# Side-chain replacements in a minibinder against a bacterial isochorismatase-like protein

The surface covered by this binder centred on the target's N-terminal strand, which offered a backbone edge for strand pairing and a row of side chains to pack against. The target was a bacterial isochorismatase-like domain-containing protein. The 69-residue minibinder laid its first strand along that edge and rested its second helix against the side chains.

Target sequence: MSLEFEGSYIDESALIIMHYQADVFAILFGEQPSPLLDKCNDLIRRWRVTGRPVLFPNFFLGGNYQHASQNNRLISSIVPSGYFRNSRPVKGLAIEPNDVFYECPRASVFYGNTLDADLRSRGITTLVMAGISTTGVVLSSITWASDADYDVRLVRDCCYDPDQAAHEALFRTGFGGRVQVV

Starting binder: SPYRPLRVTFKVTDDAGRVTIVTGILFTEADADAWVAHLARTTDLSREALREILRIAKAFVRKKRRAEQ

Folding the sequences together gives this model.
Amino acid sequence: MSLEFEGSYIDESALIIMHYQADVFAILFGEQPSPLLDKCNDLIRRWRVTGRPVLFPNFFLGGNYQHASQNNRLISSIVPSGYFRNSRPVKGLAIEPNDVFYECPRASVFYGNTLDADLRSRGITTLVMAGISTTGVVLSSITWASDADYDVRLVRDCCYDPDQAAHEALFRTGFGGRVQVV
Amino acid sequence: SPYRPLRVTFKVTDDAGRVTIVTGILFTEADADAWVAHLARTTDLSREALREILRIAKAFVRKKRRAEQ
């Protein structure tokens, strides 16, 4: 008798790191170090051991704000700040030269780009998600992903919001059964 | 949960040259026990083959769970 073995992680999941970008960190932390970045880097490094994709959708309104809109209260309020005219990752994020990035003109990472289509074409049905802010990109994106029939897993320690009470309320009840919190 | 699903595939060639291919999805070592018990009921794999499948599957699960820590 001879026996050949092959083992792997199942190929149907991806890690989605949302809005770990320079402008977000500048707004929230200035130049102060943040344990949030260290936690996210540990997550990314552990994930890479699995051989599964890591994707980086970042907020981007265009270099000339060509994606902004007067009709949108939040987006129009951002334009005077000068932020989000680039989508550069935060300094020190554990990225690699060939990592895949997406430009996101709105809070949901699935709006205005090919992220959903690309995930579908790869056969991905499970999303492990982390992001900043919990009330912004995280809420918008997990709600969309749940309605789009993704299995959503949300990495609590790598989600952050300056409104701590809202953050806690979302994890306590607001997300409901839409996600598995990890 | 630290437990990501694992796919295991075994290709068994018996002394007569007959090939049996089996695939399982495992979260824990206990899943390997249950899966091999299922194989015993649903295939004609020998006792020797089933024992080796179980040993390798459990070792693989342990290795991957250790790497996730």
């Amino acid at each position: 008798m001879s026996l050949e073995f092959e083992g792997s992680y199942i190929d149907e999941s991806a890690l989605i790191i949302m809005h770990y970008q320079a402008d977000v960190f500048a707004i929230l932390f200035g130049e102060q170090p943040s344990p949030l970045l260290d936690k996210c880097n540990d997550l990314i490094r552990r994930w890479r051991v699995t051989g599964r994709p890591v994707l980086f959708p970042n907020f981007f309104l265009g270099g000339n704000y060509q994606h902004a809109s007067q009709n949108n209260r939040l987006i129009s309020s951002i334009v005077p700040s000068g932020y989000f005219r680039n989508s550069r990752p935060v300094k020190g994020l554990a990225i690699e030269p060939n990592d895949v990035f997406y430009e996101c003109p709105r809070a949901s990472v699935f709006y205005g780009n090919t992220l959903d289509a690309d995930l579908r074409s790869r056969g991905i049905t499970t999303l492990v998600m982390a992001g900043i802010s919990t009330t912004g990109v995280v809420l918008s994106s997990i709600t969309w992903a749940s309605d789009a029939d993704y299995d959503v897993r949300l990495v609590r320690d790598c989600c952050y919001d300056p409104d701590q009470a809202a953050h806690e309320a979302l994890f306590r009840t607001g997300f409901g059964g839409r996600v598995q919190v990890v | 949960s630290p437990y990501r699903p694992l796919r295991v595939t075994f290709k068994v060639t018996d002394d007569a040259g007959r090939v049996t291919i089996v695939t399982g999805i495992l979260f824990t070592e206990a899943d390997a026990d249950a899966w091999v018990a299922h194989l015993a009921r649903t295939t004609d794999l020998s006792r020797e083959a089933l024992r080796e499948i179980l040993r390798i599957a459990k070792a693989f699960v342990r290795k991957k769970r250790r790497a996730e820590q």

All structures and binding effects described here were predicted by computation, and none was measured. Each variant was built from and compared with the template, meaning the best design up to that point.

## Variant 1: F60L

Under F60L, the predicted interface became far weaker. In the template, Phe60 on the binder's second helix lay against the target's Phe5 and Gly7. Glycine leaves room for a flat ring to approach the backbone, and the smaller, branched leucine probably filled that space poorly. The variant could not be placed reliably on the target, so this explanation rested on the old contacts alone. Phe60 stayed.

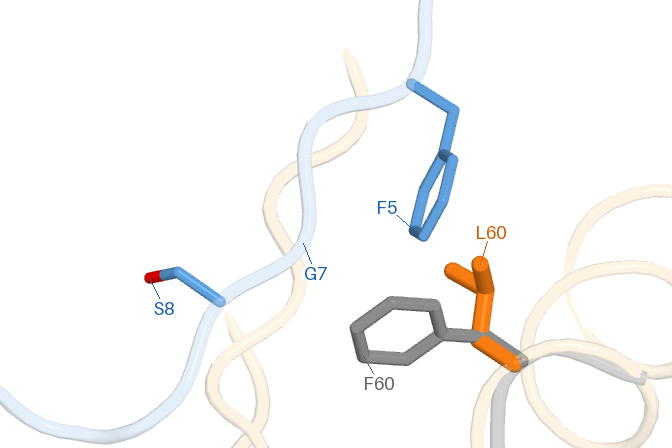
F60L laid onto the template's pose, with the old side chain in gray, the new one in orange, and target residues Phe5, Gly7 and Ser8 in blue. In every panel, a dashed line is a polar contact in that particular model; the text goes by what most predictions agree on, which may be fewer bonds.

## Variant 2: L6M and E68Q

As long as L6M and E68Q were included, the binder was predicted to track the template closely. On the first strand, Met6 leaned on the target's Tyr9 as Leu6 had. On the second helix, Gln68 only grazed that tyrosine, giving up the packing and hydrogen bond of Glu68. A new backbone hydrogen bond from binder Lys64 to Tyr9 may have compensated. Neither replacement was kept.

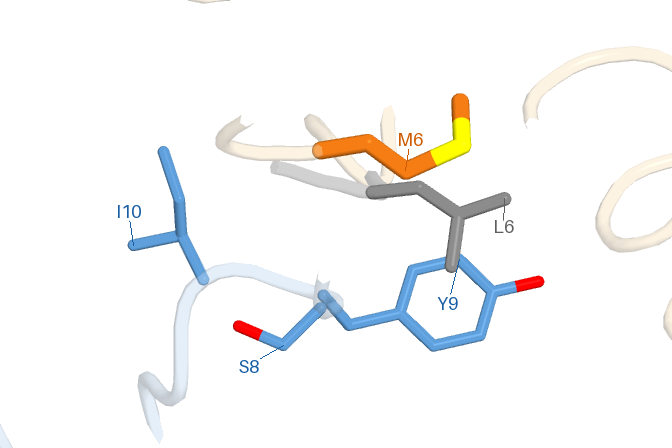
L6M beside the target's Ser8, Tyr9 and Ile10.

## Variant 3: V12A and F60M

Relative to the template, V12A with F60M seemed to strongly disfavor complex formation in the prediction. Val12, on the binder's first strand, had touched the target's Met1 and Leu3, while Phe60 had covered Phe5 and Gly7. No dependable bound arrangement emerged. Shrinking the valine and trading the ring for a flexible chain could each have loosened hydrophobic packing, but their effects could not be separated. Both were dropped.

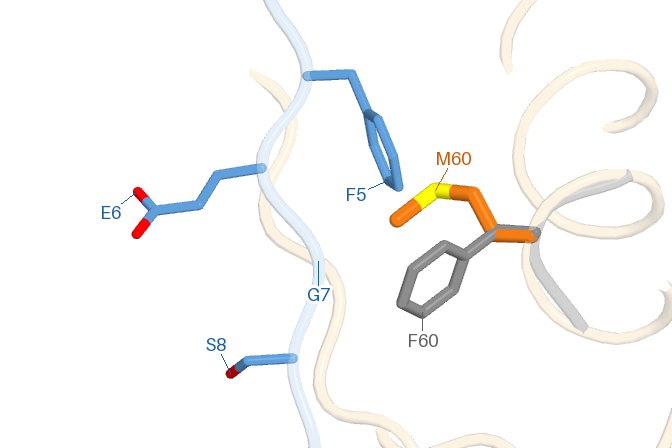
F60M laid onto the template's pose, near target residues Phe5, Glu6, Gly7 and Ser8.

## Variant 4: E68R

As for E68R, computed binding was essentially unaffected. Arg68 hardly reached the target's Tyr9, which Glu68 had both touched and hydrogen-bonded, and binder Lys64 again gained a backbone hydrogen bond to it. Tolerance of a charge reversal suggested that the glutamate's interaction was dispensable or easily replaced. The template stood.

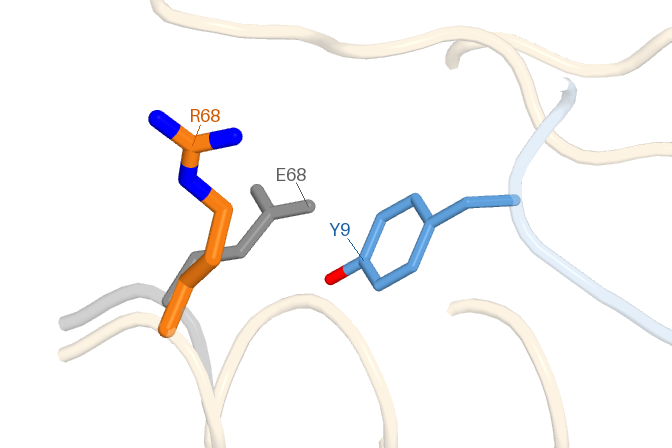
E68R next to the target's Tyr9.

## Variant 5: F60H

Binding-wise, the F60H variant was predicted to be severely impaired, and it gave no trustworthy complex to inspect. Histidine kept a flat ring, but a smaller and more polar one, which presumably suited the nonpolar patch over the target's Phe5 and Gly7 poorly. Phenylalanine was retained.

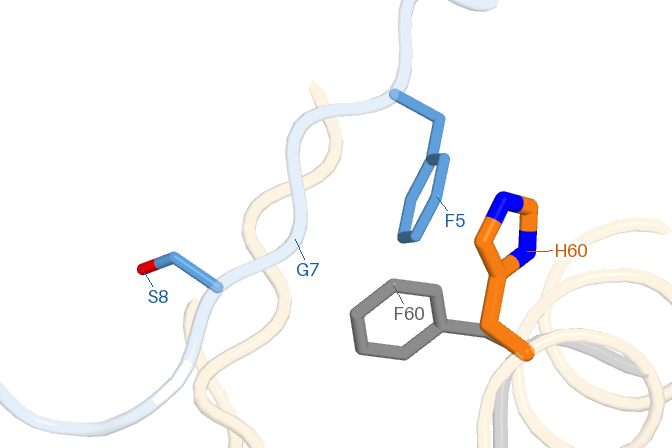
F60H laid onto the template's pose, with target residues Phe5, Gly7 and Ser8.

## Variant 6: K64M and E68M

With K64M and E68M, the modelled binder held the target about as firmly as before. Both methionines on the second helix nestled against the target's Tyr9, as the lysine and glutamate had. The hydrogen bond from position 68 disappeared, and a backbone one from position 64 appeared. The tyrosine apparently accepted charged and nonpolar neighbours alike, and the template did not change.

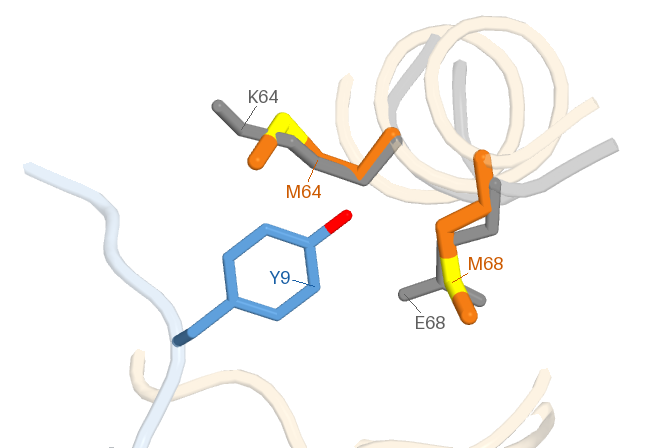
K64M and E68M around the target's Tyr9.

## Variant 7: E52F

Under E52F, the computed interface became neither stronger nor weaker. Glu52, on the binder's second helix, had only brushed the target's Met1 and Leu3, whereas Phe52 settled against Met1. A ring is a reasonable partner for methionine, but a contact at the possibly mobile chain end may have been worth little. It was not carried forward.

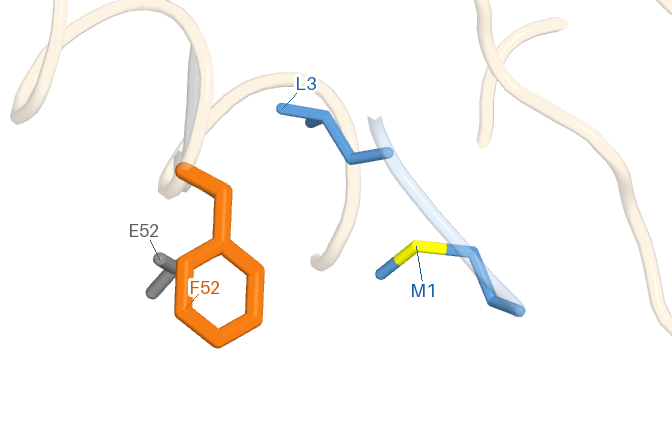
E52F near the target's Met1 and Leu3.

## Variant 8: A49E and F60P

As long as it carried A49E and F60P, the binder was expected to fall far short of the template. Both sites lay on the second helix, where Ala49 had made only glancing contact with the target's Met1 and Leu3. No reliable complex was obtained. Proline removed the ring that had covered the target's Phe5 and Gly7, and it also tends to disrupt helices. That made it the likelier cause, although A49E was never tested alone. Both were discarded.

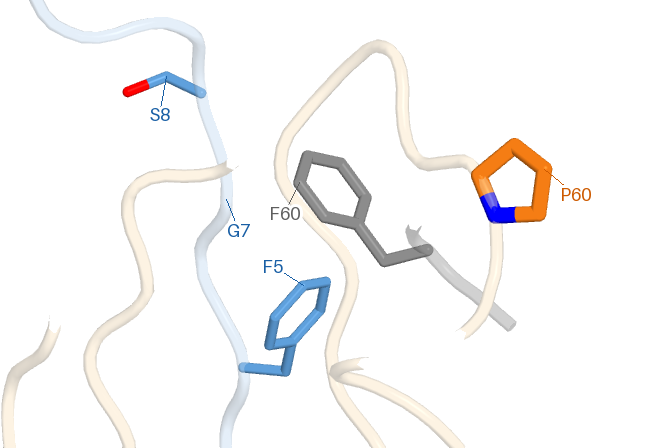
F60P laid onto the template's pose, beside target residues Phe5, Gly7 and Ser8.

## Variant 9: R7M

Relative to the template, R7M was predicted to favor complex formation. This first-strand position kept its backbone hydrogen bond with the target's Ser8, and methionine added packing against Ile10, Val128 and Val182. A flexible, uncharged chain plausibly suited that hydrophobic cluster better than arginine had.

Nearby, binder Pro5 gained contact with target Thr50, and binder Thr9 with target Val182, while binder Ile25 shifted from the target's Ile10 to its Arg46. This variant became the template.

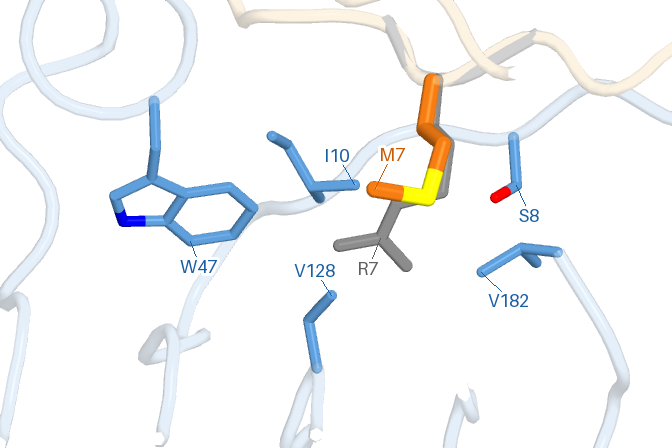
R7M among target residues Ser8, Ile10, Trp47, Val128 and Val182.

## Variant 10: M7R and R47D

When it came to M7R with R47D, predicted binding suffered. Arg7 retained the backbone bond to the target's Ser8 and touched Ile10, but lost Val128 and Val182. The contacts recently gained by binder Pro5, Thr9 and Ile25 went too, with Ile25 returning to target Ile10. Binder position 47, on the second helix, had no lasting target contact as either arginine or aspartate. Given the previous variant, the reversal at position 7 was the probable cause. The template kept Met7 and Arg47.

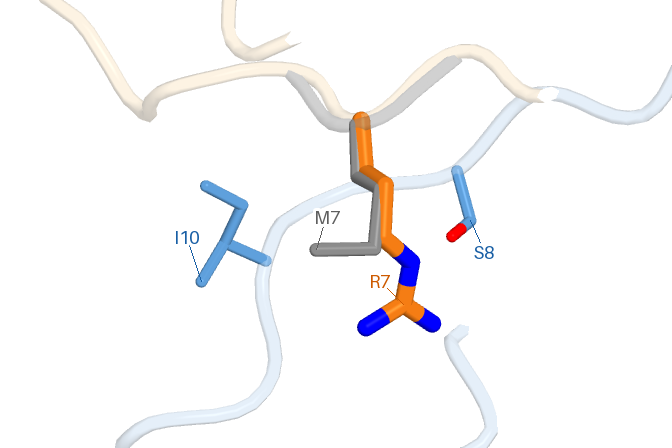
M7R alongside the target's Ser8 and Ile10.

## Variant 11: W35F

In modelled binding, the W35F variant was impaired. Trp35, on the binder's first helix, had rested against the target's Arg46, whereas Phe35 made no persistent contact. Tryptophan's broad ring system is a good partner for arginine, and the smaller ring probably could not span the gap. Trp35 remained.

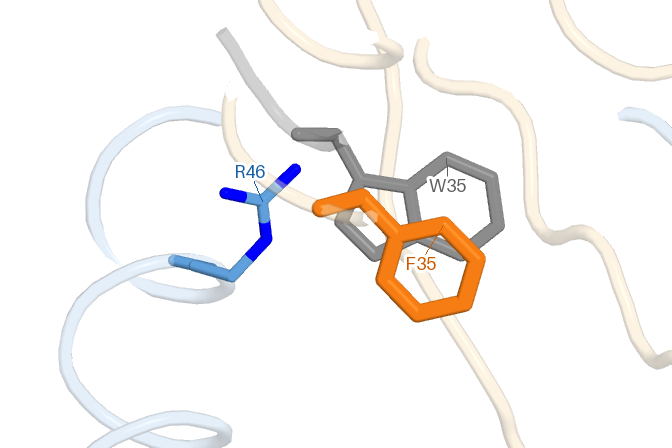
W35F with the target's Arg46.

## Variant 12: T9S

With T9S, the binder was predicted to hold the target less firmly. Ser9 preserved the first strand's backbone bond to the target's Glu6 but lost threonine's contact with Val182. Binder Met7 also lost target Val128, and binder Ile25 lost target Arg46 and Trp47. New contacts from binder Pro2 to target Thr50 and Gly51, and from binder Tyr3 to target Val49, evidently did not make up for this. Threonine's methyl group and preference for strands may both have mattered, and Thr9 stayed.

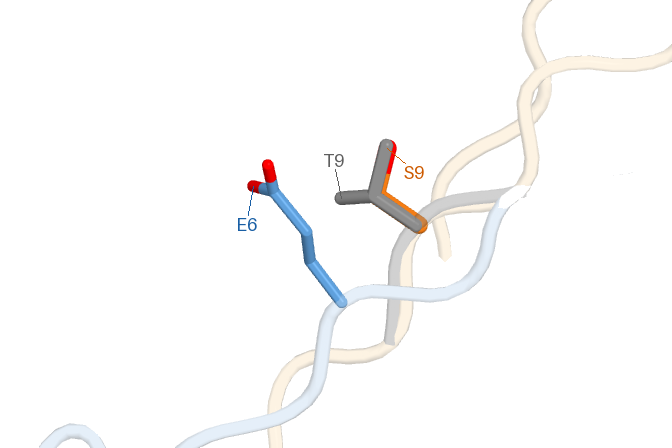
T9S beside the target's Glu6.

## Variant 13: T13S

Under T13S, the predicted interface became stronger. Threonine and serine, at the end of the binder's first strand, made the same backbone hydrogen bond with the target's Ser2, so the contacts did not explain the gain. Ser13 joined Met7 in the template.

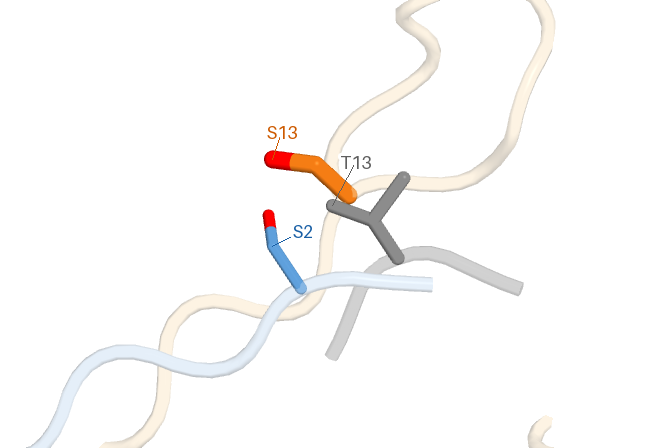
T13S next to the target's Ser2.

## Variant 14: M7Y and V12F

As long as M7Y and V12F were present, the binder was computed to underperform the template by a wide margin. Tyr7 kept the backbone bond to the target's Ser8 and the contacts with Ile10 and Val182, but exchanged Val128 for Arg153 and Gln180. Phe12 touched the target's Met1 and Leu3, as valine had.

Elsewhere, binder Thr9 and Ile21 lost target Val182, binder Thr23 reached target Gln180, and binder Ile25 moved from target Arg46 to Val128 and Val182. Two bulky rings may have strained the fit of the paired strand, though neither could be blamed individually. Both were left behind.

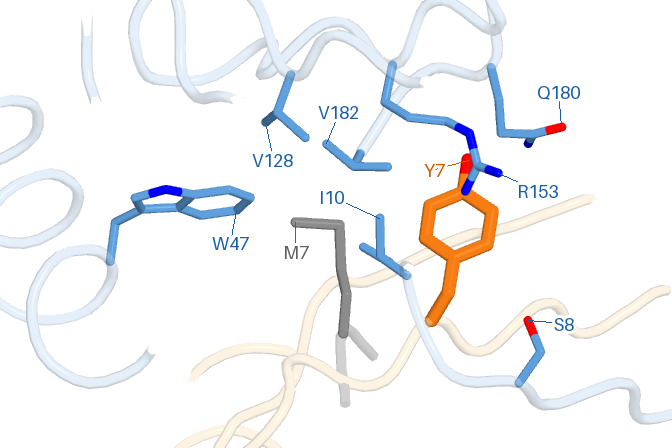
M7Y among target residues Ser8, Ile10, Trp47, Val128, Arg153, Gln180 and Val182.

## Variant 15: M7E and S13A

Relative to the template, M7E with S13A appeared to favor complex formation in the model. Glu7 kept the backbone bond to the target's Ser8 and the packing against Ile10. It gave up Val128 and Val182, but lay against Arg153 and formed a salt bridge with it. Ala13 made the same backbone bond to target Ser2 as serine had.

Binder Tyr3 gained target Val49, and binder Pro5 gained target Trp47 and Arg52. Meanwhile, binder Thr9 and Ile21 lost target Val182, and binder Ile25 lost target Arg46. Charge pairing was a plausible source of the gain, and repulsion from Arg153 could also explain why arginine had fared worse than methionine here. Still, no variant separated M7E from S13A, and both were kept.

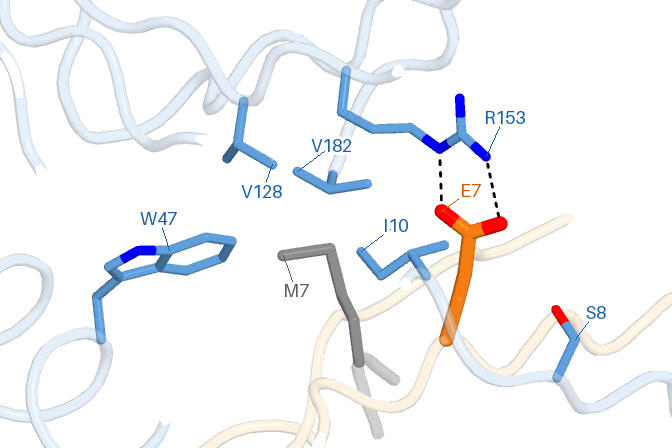
M7E among target residues Ser8, Ile10, Trp47, Val128, Arg153 and Val182.

## The final design: R7E and T13A

The last variant was the best overall: SPYRPLEVTFKVADDAGRVTIVTGILFTEADADAWVAHLARTTDLSREALREILRIAKAFVRKKRRAEQ

It differed from the start only by R7E and T13A, yet its predicted binding was far better, and its interface was modelled with confidence.

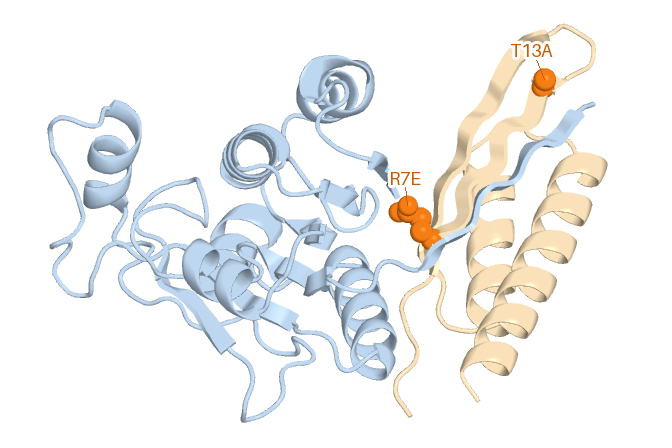
The whole final complex, with the target in pale blue, the binder in pale orange, and the side chains changed by R7E and T13A as orange spheres.

## What this target wants from a binder

The predictions favored a binder that paired with the target's N-terminal edge, using the backbone at positions 5, 7, 9, 11 and 13. Among binder side chains, they favored phenylalanine at 60 over the target's Phe5 and Gly7, tryptophan rather than phenylalanine at 35, and threonine rather than serine at 9.

At position 7, methionine against the hydrophobic cluster beat arginine, and glutamate facing the target's Arg153 did best when accompanied by Ala13. Position 13 seemed to prefer a small, unbranched residue. Binder positions 6, 52, 64 and 68 tolerated the replacements tried without benefiting.

The predictions argued most strongly against replacing Phe60. They also disfavored combining aromatic residues at 7 and 12. Because Val12 was only ever changed alongside another residue, keeping it was the cautious choice.